Client: The target is the N-acyltransferase YncA from Planctomycetota.

Target sequence: MYKIKLAQPGHFLDVAALDRIAWPEEPDTYIPDGEHAWRLWCEYATVLISVESQPDQRERVTGALLMFPTNTSEIFLHKIMVHPDYRGKGIGSALMQQALQDAQDVVLLTVNPENTPAVKLYESFGFNVRTRVEGYYRPHEHRLIMEFQPTT

Starting minibinder: SEETRRLVREAERLIREIAEAIERGDEEETYRLMRELREVIRKLPGEAKLPIITQLVQAVNMAAYRVGIRKADFFLEVIFQ

Folding the sequences together gives this model.
Amino acid sequence: MYKIKLAQPGHFLDVAALDRIAWPEEPDTYIPDGEHAWRLWCEYATVLISVESQPDQRERVTGALLMFPTNTSEIFLHKIMVHPDYRGKGIGSALMQQALQDAQDVVLLTVNPENTPAVKLYESFGFNVRTRVEGYYRPHEHRLIMEFQPTT
Amino acid sequence: SEETRRLVREAERLIREIAEAIERGDEEETYRLMRELREVIRKLPGEAKLPIITQLVQAVNMAAYRVGIRKADFFLEVIFQ
């Protein structure tokens, strides 16, 4: 059994560790955020985590979602990730539903245009393609920007 | 306030310079600029810090990704000193 909650500042090491292992199918060029970036994210941004209680009453971080406001009041959903051993349990969907359910502004994310399964998944939550950006991180790396409109 | 807006503009300038220094591989200049930015952030009111922090992390990550530097995260540690 897992539950969704806001990360506490002390979770940053566990979330950074998750970031290092959550992307086995990503290209070799993927670089996880480091521990210092996650410390800043957990302190200043919105980090939702999925946790599972362990026999010693410790909590294991099984998923995480990072979002923060842009300078135009839109919300950038920067990462959503699920521990590889906990996939197929609805954790990613639960994180996304929690993030979108109370959204007061447009939510944006980026995704590799060639990642058709991810694009379709985001569409199933109500995201639509806004635009394509050429050379988002590097000249050969392109991204779709997708948007979710909050309900009126 | 006018003081807050001036500090935000200074922070944004420093962030651009940091990204450029990372792209040049100039670690000494990067750390110097990070220390300057830390002092500007300390002067900002709490609600103004988050937009600057997000801009900083994204700029550092983007500059590092462009040149393939995996160690760029260590620069961010300066904010906590």

Consultant: Every structure and change in binding discussed here is a computer prediction, not an experimental observation.

Client: The first candidate is F80Y. The binder's F80, on helix 4, rests against target R39 and L40. What happens?

Consultant: It brings a predicted gain and becomes the incumbent. Y80 keeps those contacts and adds hydrogen bonds to target E43 and the R39 backbone, while binder F74 eases away from target H36. Tyrosine probably suits this spot by combining a ring for packing with a polar tip.

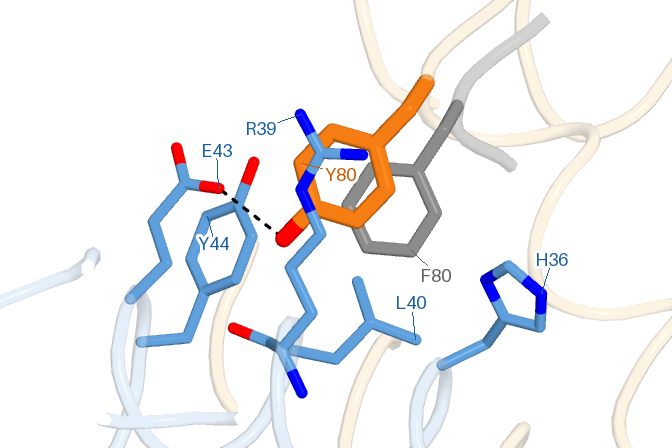
F80Y, with the old side chain gray, the new one orange, and target residues including R39, L40 and E43 blue. Each close-up shows one of several predicted models, with close polar atoms joined by dashes; only those that persist from model to model count as bonds in the text.

Client: What about L76H? This helix 4 leucine touches target A37 and L40.

Consultant: The predicted loss is large, and no reliable bound arrangement emerges. There are no new contacts to interpret, but polar histidine plausibly makes a poor partner for those nonpolar side chains.

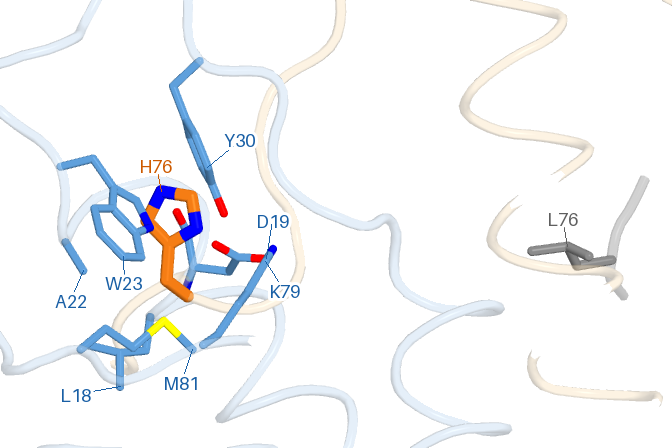
L76H laid onto the incumbent's pose, with target residues including L18, W23 and Y30.

Client: Next is E77K+Y80L. Binder E77 lies against target H36, while Y80 touches target R39 and L40 and bonds to E43 and the R39 backbone.

Consultant: That pair gives a predicted loss. K77 still meets target H36, and binder F74 regains contact there. L80 sits against target H36, R39 and L40 without hydrogen bonds. Their absence may be the cost, though this candidate cannot separate the substitutions.

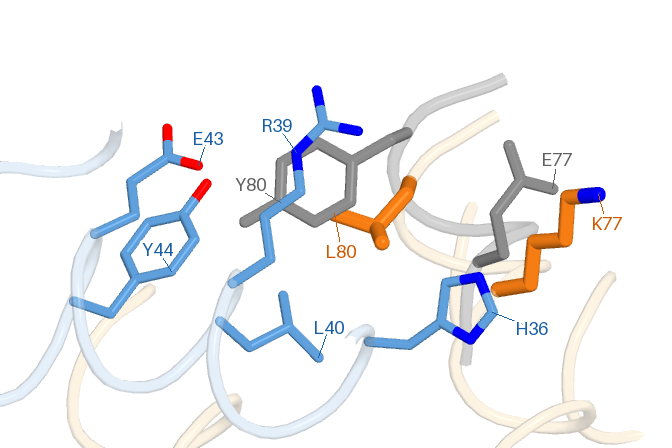
E77K+Y80L beside target H36, R39, L40 and E43.

Client: And Y80L alone, replacing the tyrosine that reaches target R39, L40 and E43?

Consultant: Again a predicted loss, so the leucine is enough to do harm. It contacts target H36, R39 and L40 but forms no hydrogen bond, suggesting that nonpolar packing does not fully replace what tyrosine offers.

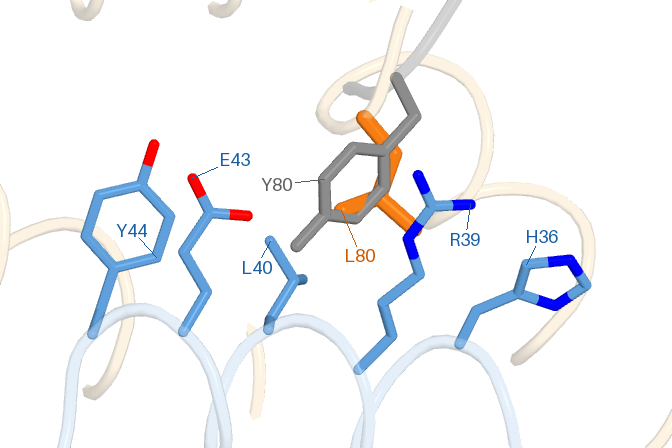
Y80L with target H36, R39, L40 and E43.

Client: How does E77A+Y80F fare? It alters the glutamate beside target H36 and the tyrosine bonded to target R39 and E43.

Consultant: Predicted binding is essentially unchanged, and the incumbent stays. A77 touches target H36, and F80 meets target H36, R39 and L40 without hydrogen bonding. Since tyrosine beats phenylalanine in the first comparison, removing the glutamate may offset the missing hydroxyl.

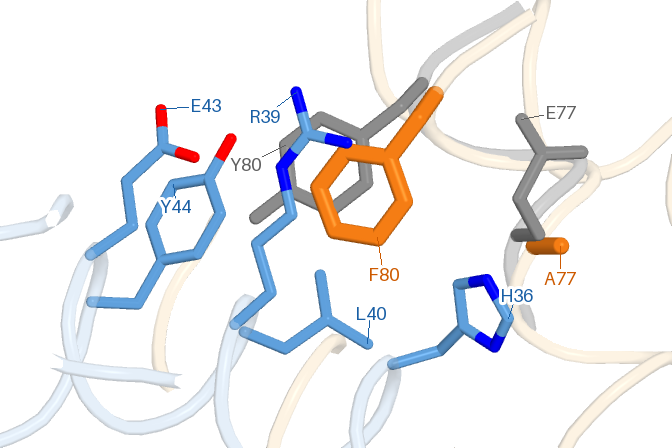
E77A+Y80F near target H36, R39, L40 and E43.

Client: On binder helix 3, V57 nestles against target L40 and W41. What does V57Y do?

Consultant: It causes a large predicted loss, leaving the binder without a dependable placement. The likely trouble is size, since a space that suits valine may have no room for a tyrosine ring.

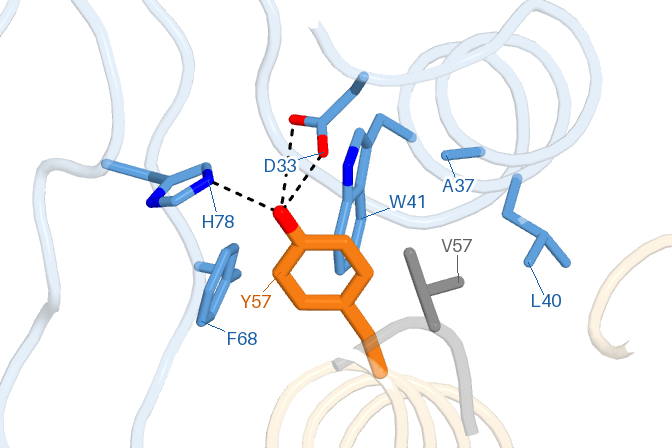
V57Y among target residues including A37, L40 and W41.

Client: Consider Q58F+F74T. Binder Q58 only grazes target F68, and binder F74 only brushes target H36.

Consultant: The prediction shows neither gain nor loss, so neither is kept. F58 settles against target F68 and H78, binder L50 also reaches F68, and T74 stays marginal. The added contacts bring no evident benefit in this pairing.

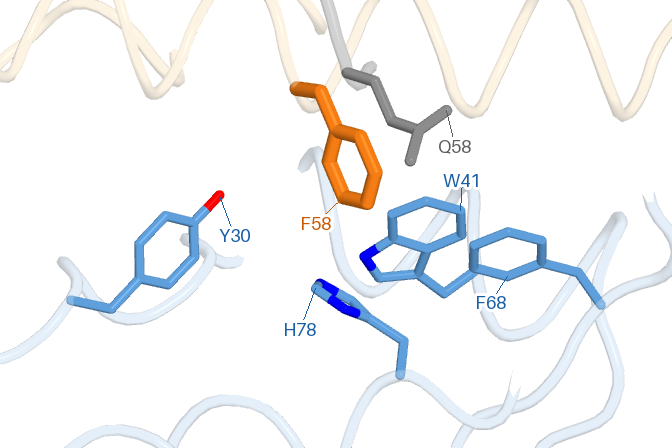
Q58F with target Y30, W41, F68 and H78.

Client: What of T54V+E77H? T54, on binder helix 3, touches target W41 and F68, and E77 touches target H36.

Consultant: A large predicted gain makes this the incumbent, with Y80 retained. Both new residues keep their predecessors' partners. Binder L76 and Y80 now touch target H36, and Y80 hydrogen-bonds to it, giving up target E43. Binder M62 leaves target Y137.

Valine resembles threonine with a methyl in place of the hydroxyl, which probably suits the aromatic neighbours. Histidine removes a negative charge and may pack better around target H36. The credit cannot be divided between them.

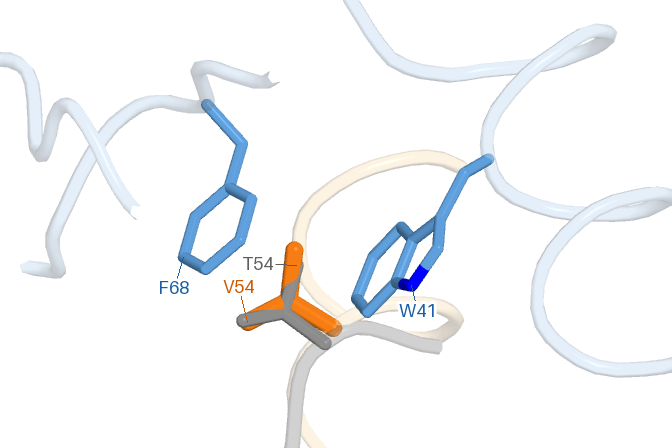
T54V against target W41 and F68.

Client: Binder L76 now contacts target H36, A37 and L40. How about L76E?

Consultant: The result is a large predicted loss, with no trustworthy model of the complex. Burying a carboxylate beside nonpolar groups is probably costly. Together with L76H, this suggests that the position needs a hydrophobic side chain.

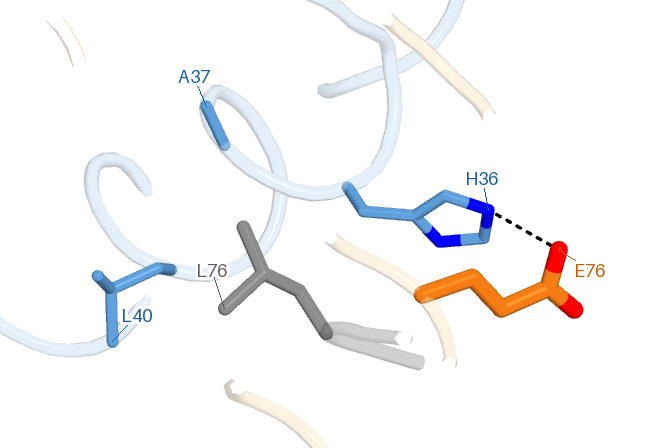
L76E with target H36, A37 and L40.

Client: Next comes P51R+Q58V, both on helix 3. P51 has no consistent target contact, and Q58 skims target F68.

Consultant: This one shows a predicted loss. R51 just reaches target T70, N71 and S73, V58 has no lasting partner, and binder M62 returns to target Y137. These small changes do not clearly explain the result.

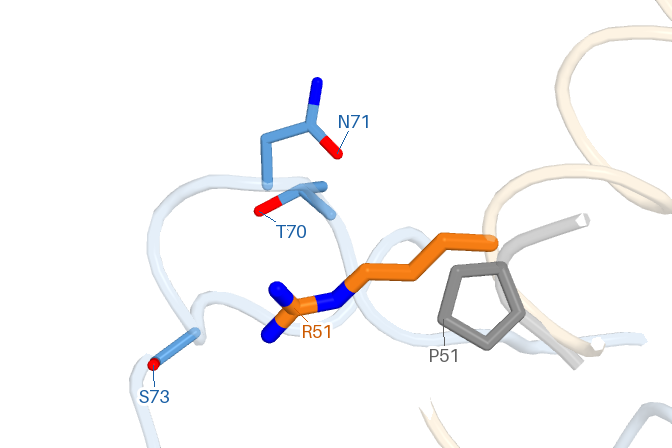
P51R near target T70, N71 and S73.

Client: What does Y80F do in this incumbent, where Y80 bonds to target H36 and lies against H36, R39 and L40?

Consultant: It produces a large predicted loss. F80 keeps target R39 and L40 but loses both the hydrogen bond and the packing with H36. Only the hydroxyl is removed, so that group appears to secure this part of the interface.

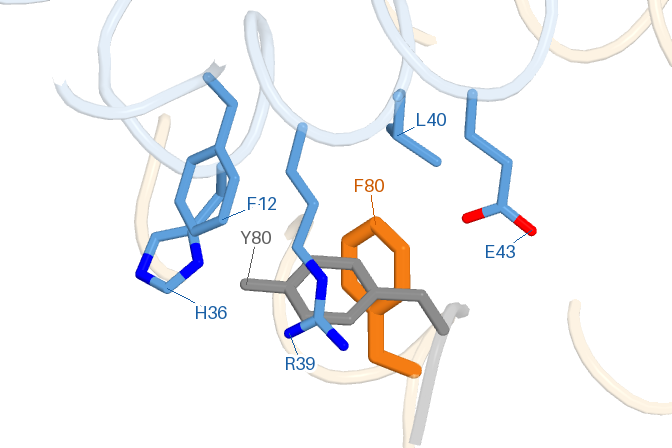
Y80F with target residues including H36, R39 and L40.

Client: And P51R by itself, replacing the proline that has no regular partner?

Consultant: A loss is predicted. R51 leans on target N71, and binder Y80 trades target H36 for a bond to the R39 backbone. Binder V57 and Y65 pick up target L40 and R138, respectively. Replacing proline may subtly alter how helix 3 sits, but the cause is uncertain.

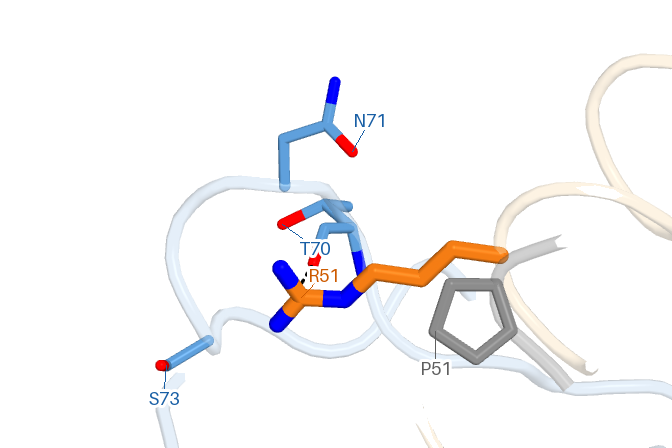
P51R alongside target T70, N71 and S73.

Client: Suppose it is paired as L50R+P51R. Binder L50 touches target Y44, A45 and P69, while P51 holds nothing steadily.

Consultant: The pair comes out about level in predicted binding and is not carried forward. The binder shifts: R50 bonds to the backbone of target E43 and lies against Y44, while R51 grazes target T70. Binder Q55 bonds to target N71, binder V57 and M62 gain contacts, and binder I79 leaves target L40. The new arrangement may compensate for the cost of P51R.

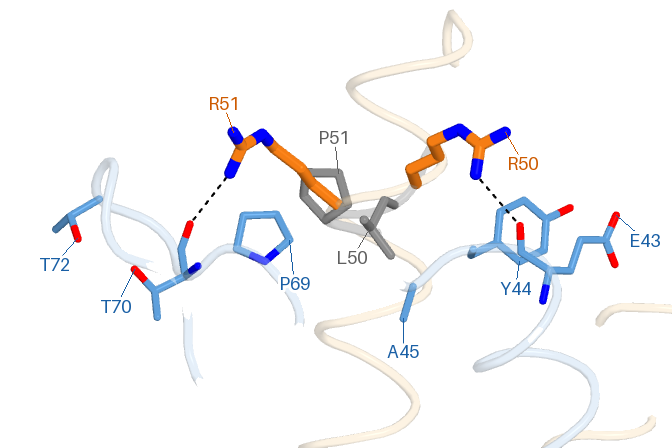
L50R+P51R with target residues including E43, Y44, P69 and T70.

Client: What about P51R+Y80F, changing that same proline and the tyrosine bonded to target H36?

Consultant: Together they give a large predicted loss. R51 meets target N71 and binder F74 meets target H36, but F80 holds only target R39 and L40. Each substitution is unfavorable alone, and the missing hydroxyl could account for much of the drop.

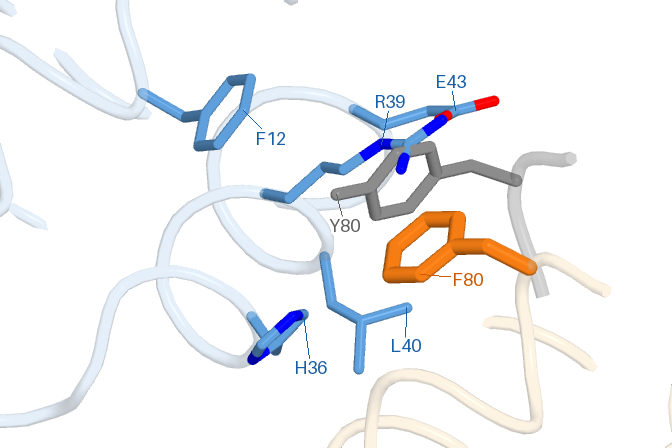
Y80F from P51R+Y80F, near target H36, R39 and L40.

Client: And E17Q+Y80F? E17, on binder helix 1, has no stable target contact, whereas Y80 engages target H36, R39 and L40.

Consultant: Here too the predicted loss is large. Q17 finds no partner, and F80 loses target H36, although binder Y65 gains target R138. The resemblance to Y80F alone suggests that neutralizing E17 offers little compensation.

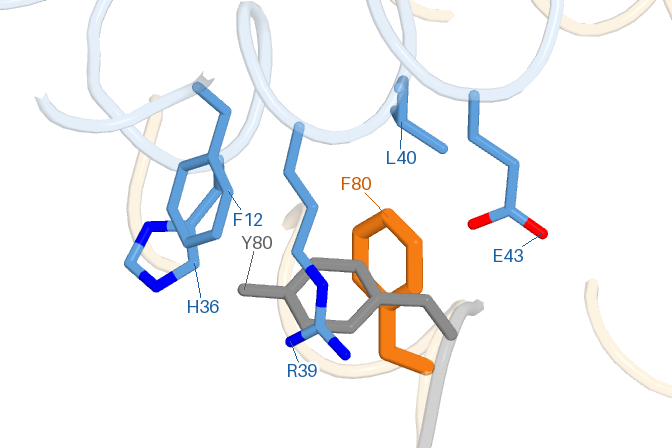
Y80F from E17Q+Y80F, beside target H36, R39 and L40.

Client: How does V54I+Y80F compare? Binder V54 sits against target W41 and F68, and Y80 has its bond to target H36.

Consultant: It also suffers a large predicted loss. I54 keeps the aromatic partners, while F80 again lets go of target H36. Because Y80F alone is so costly, this says little about isoleucine at position 54.

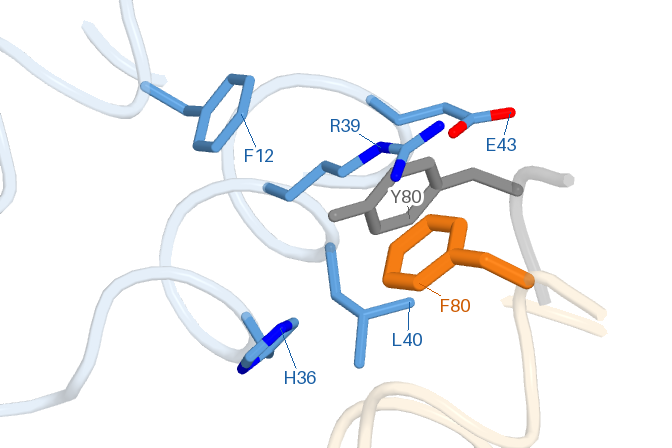
Y80F from V54I+Y80F, with target H36, R39 and L40.

Client: Take I53V+V54L. On helix 3, I53 touches target L40 and Y44, and V54 touches target W41 and F68.

Consultant: A large loss is predicted, although both new residues keep the same partners, so the contacts alone do not explain it. Valine may underfill position 53, leucine may fit awkwardly at 54, or both.

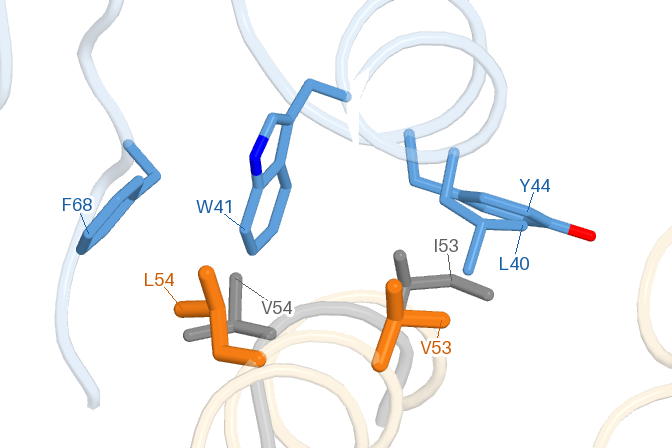
I53V+V54L against target L40, W41, Y44 and F68.

Client: What happens with L76F+H77Q? Binder L76 contacts target H36, A37 and L40, and binder H77 contacts target H36.

Consultant: There is no appreciable predicted change, so the incumbent stands. F76 and Q77 keep those partners. Binder Y80 moves its hydrogen bond from target H36 to the R39 backbone, and binder M62 and Y65 gain target Y137 and R138, respectively. Position 76 seems to accept a larger hydrophobic residue, at least alongside Q77.

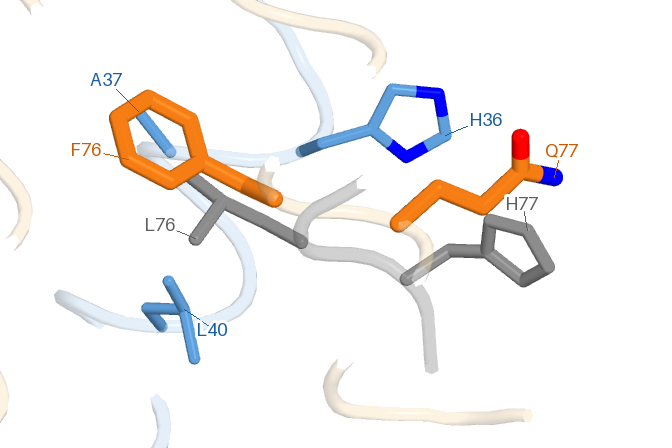
L76F+H77Q with target H36, A37 and L40.

Client: Which candidate is best overall?

Consultant: The one carrying T54V+E77H+F80Y, which shows a large predicted gain over the start and a confidently modelled interface.

Its sequence: SEETRRLVREAERLIREIAEAIERGDEEETYRLMRELREVIRKLPGEAKLPIIVQLVQAVNMAAYRVGIRKADFFLHVIYQ

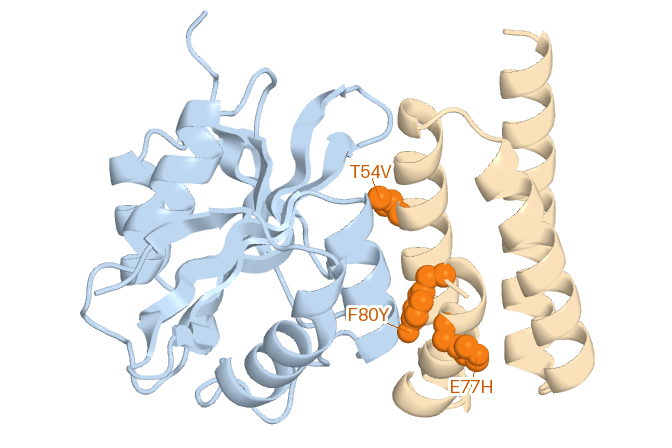
The whole final complex, with the target pale blue, the binder pale orange, and the side chains changed by T54V+E77H+F80Y as orange spheres.

Client: So what does this target want from a binder?

Consultant: The predictions favor a closely fitted nonpolar face on binder helix 3. L50 and I53, helped by K49, cover the area around target Y44. V54 meets target W41 and F68, and a compact V57 also meets W41. Polar anchors accompany this face, though no candidate varies them: binder N61 bonds to target D33, and binder D73 to the backbone of target E35, H36 and A37.

On helix 4, they favor a hydrophobic residue at 76 against target A37 and L40, and tyrosine at 80, which can both pack and hydrogen-bond. Binder I69 and I79 add contacts with target I31 and L40. Histidine at 77, beside target H36, is favored together with V54, though that position appears more tolerant.

They disfavor histidine or glutamate at binder position 76, tyrosine at 57, I53V+V54L, P51R without L50R, and removal of the Y80 hydroxyl, especially once V54 and H77 are present.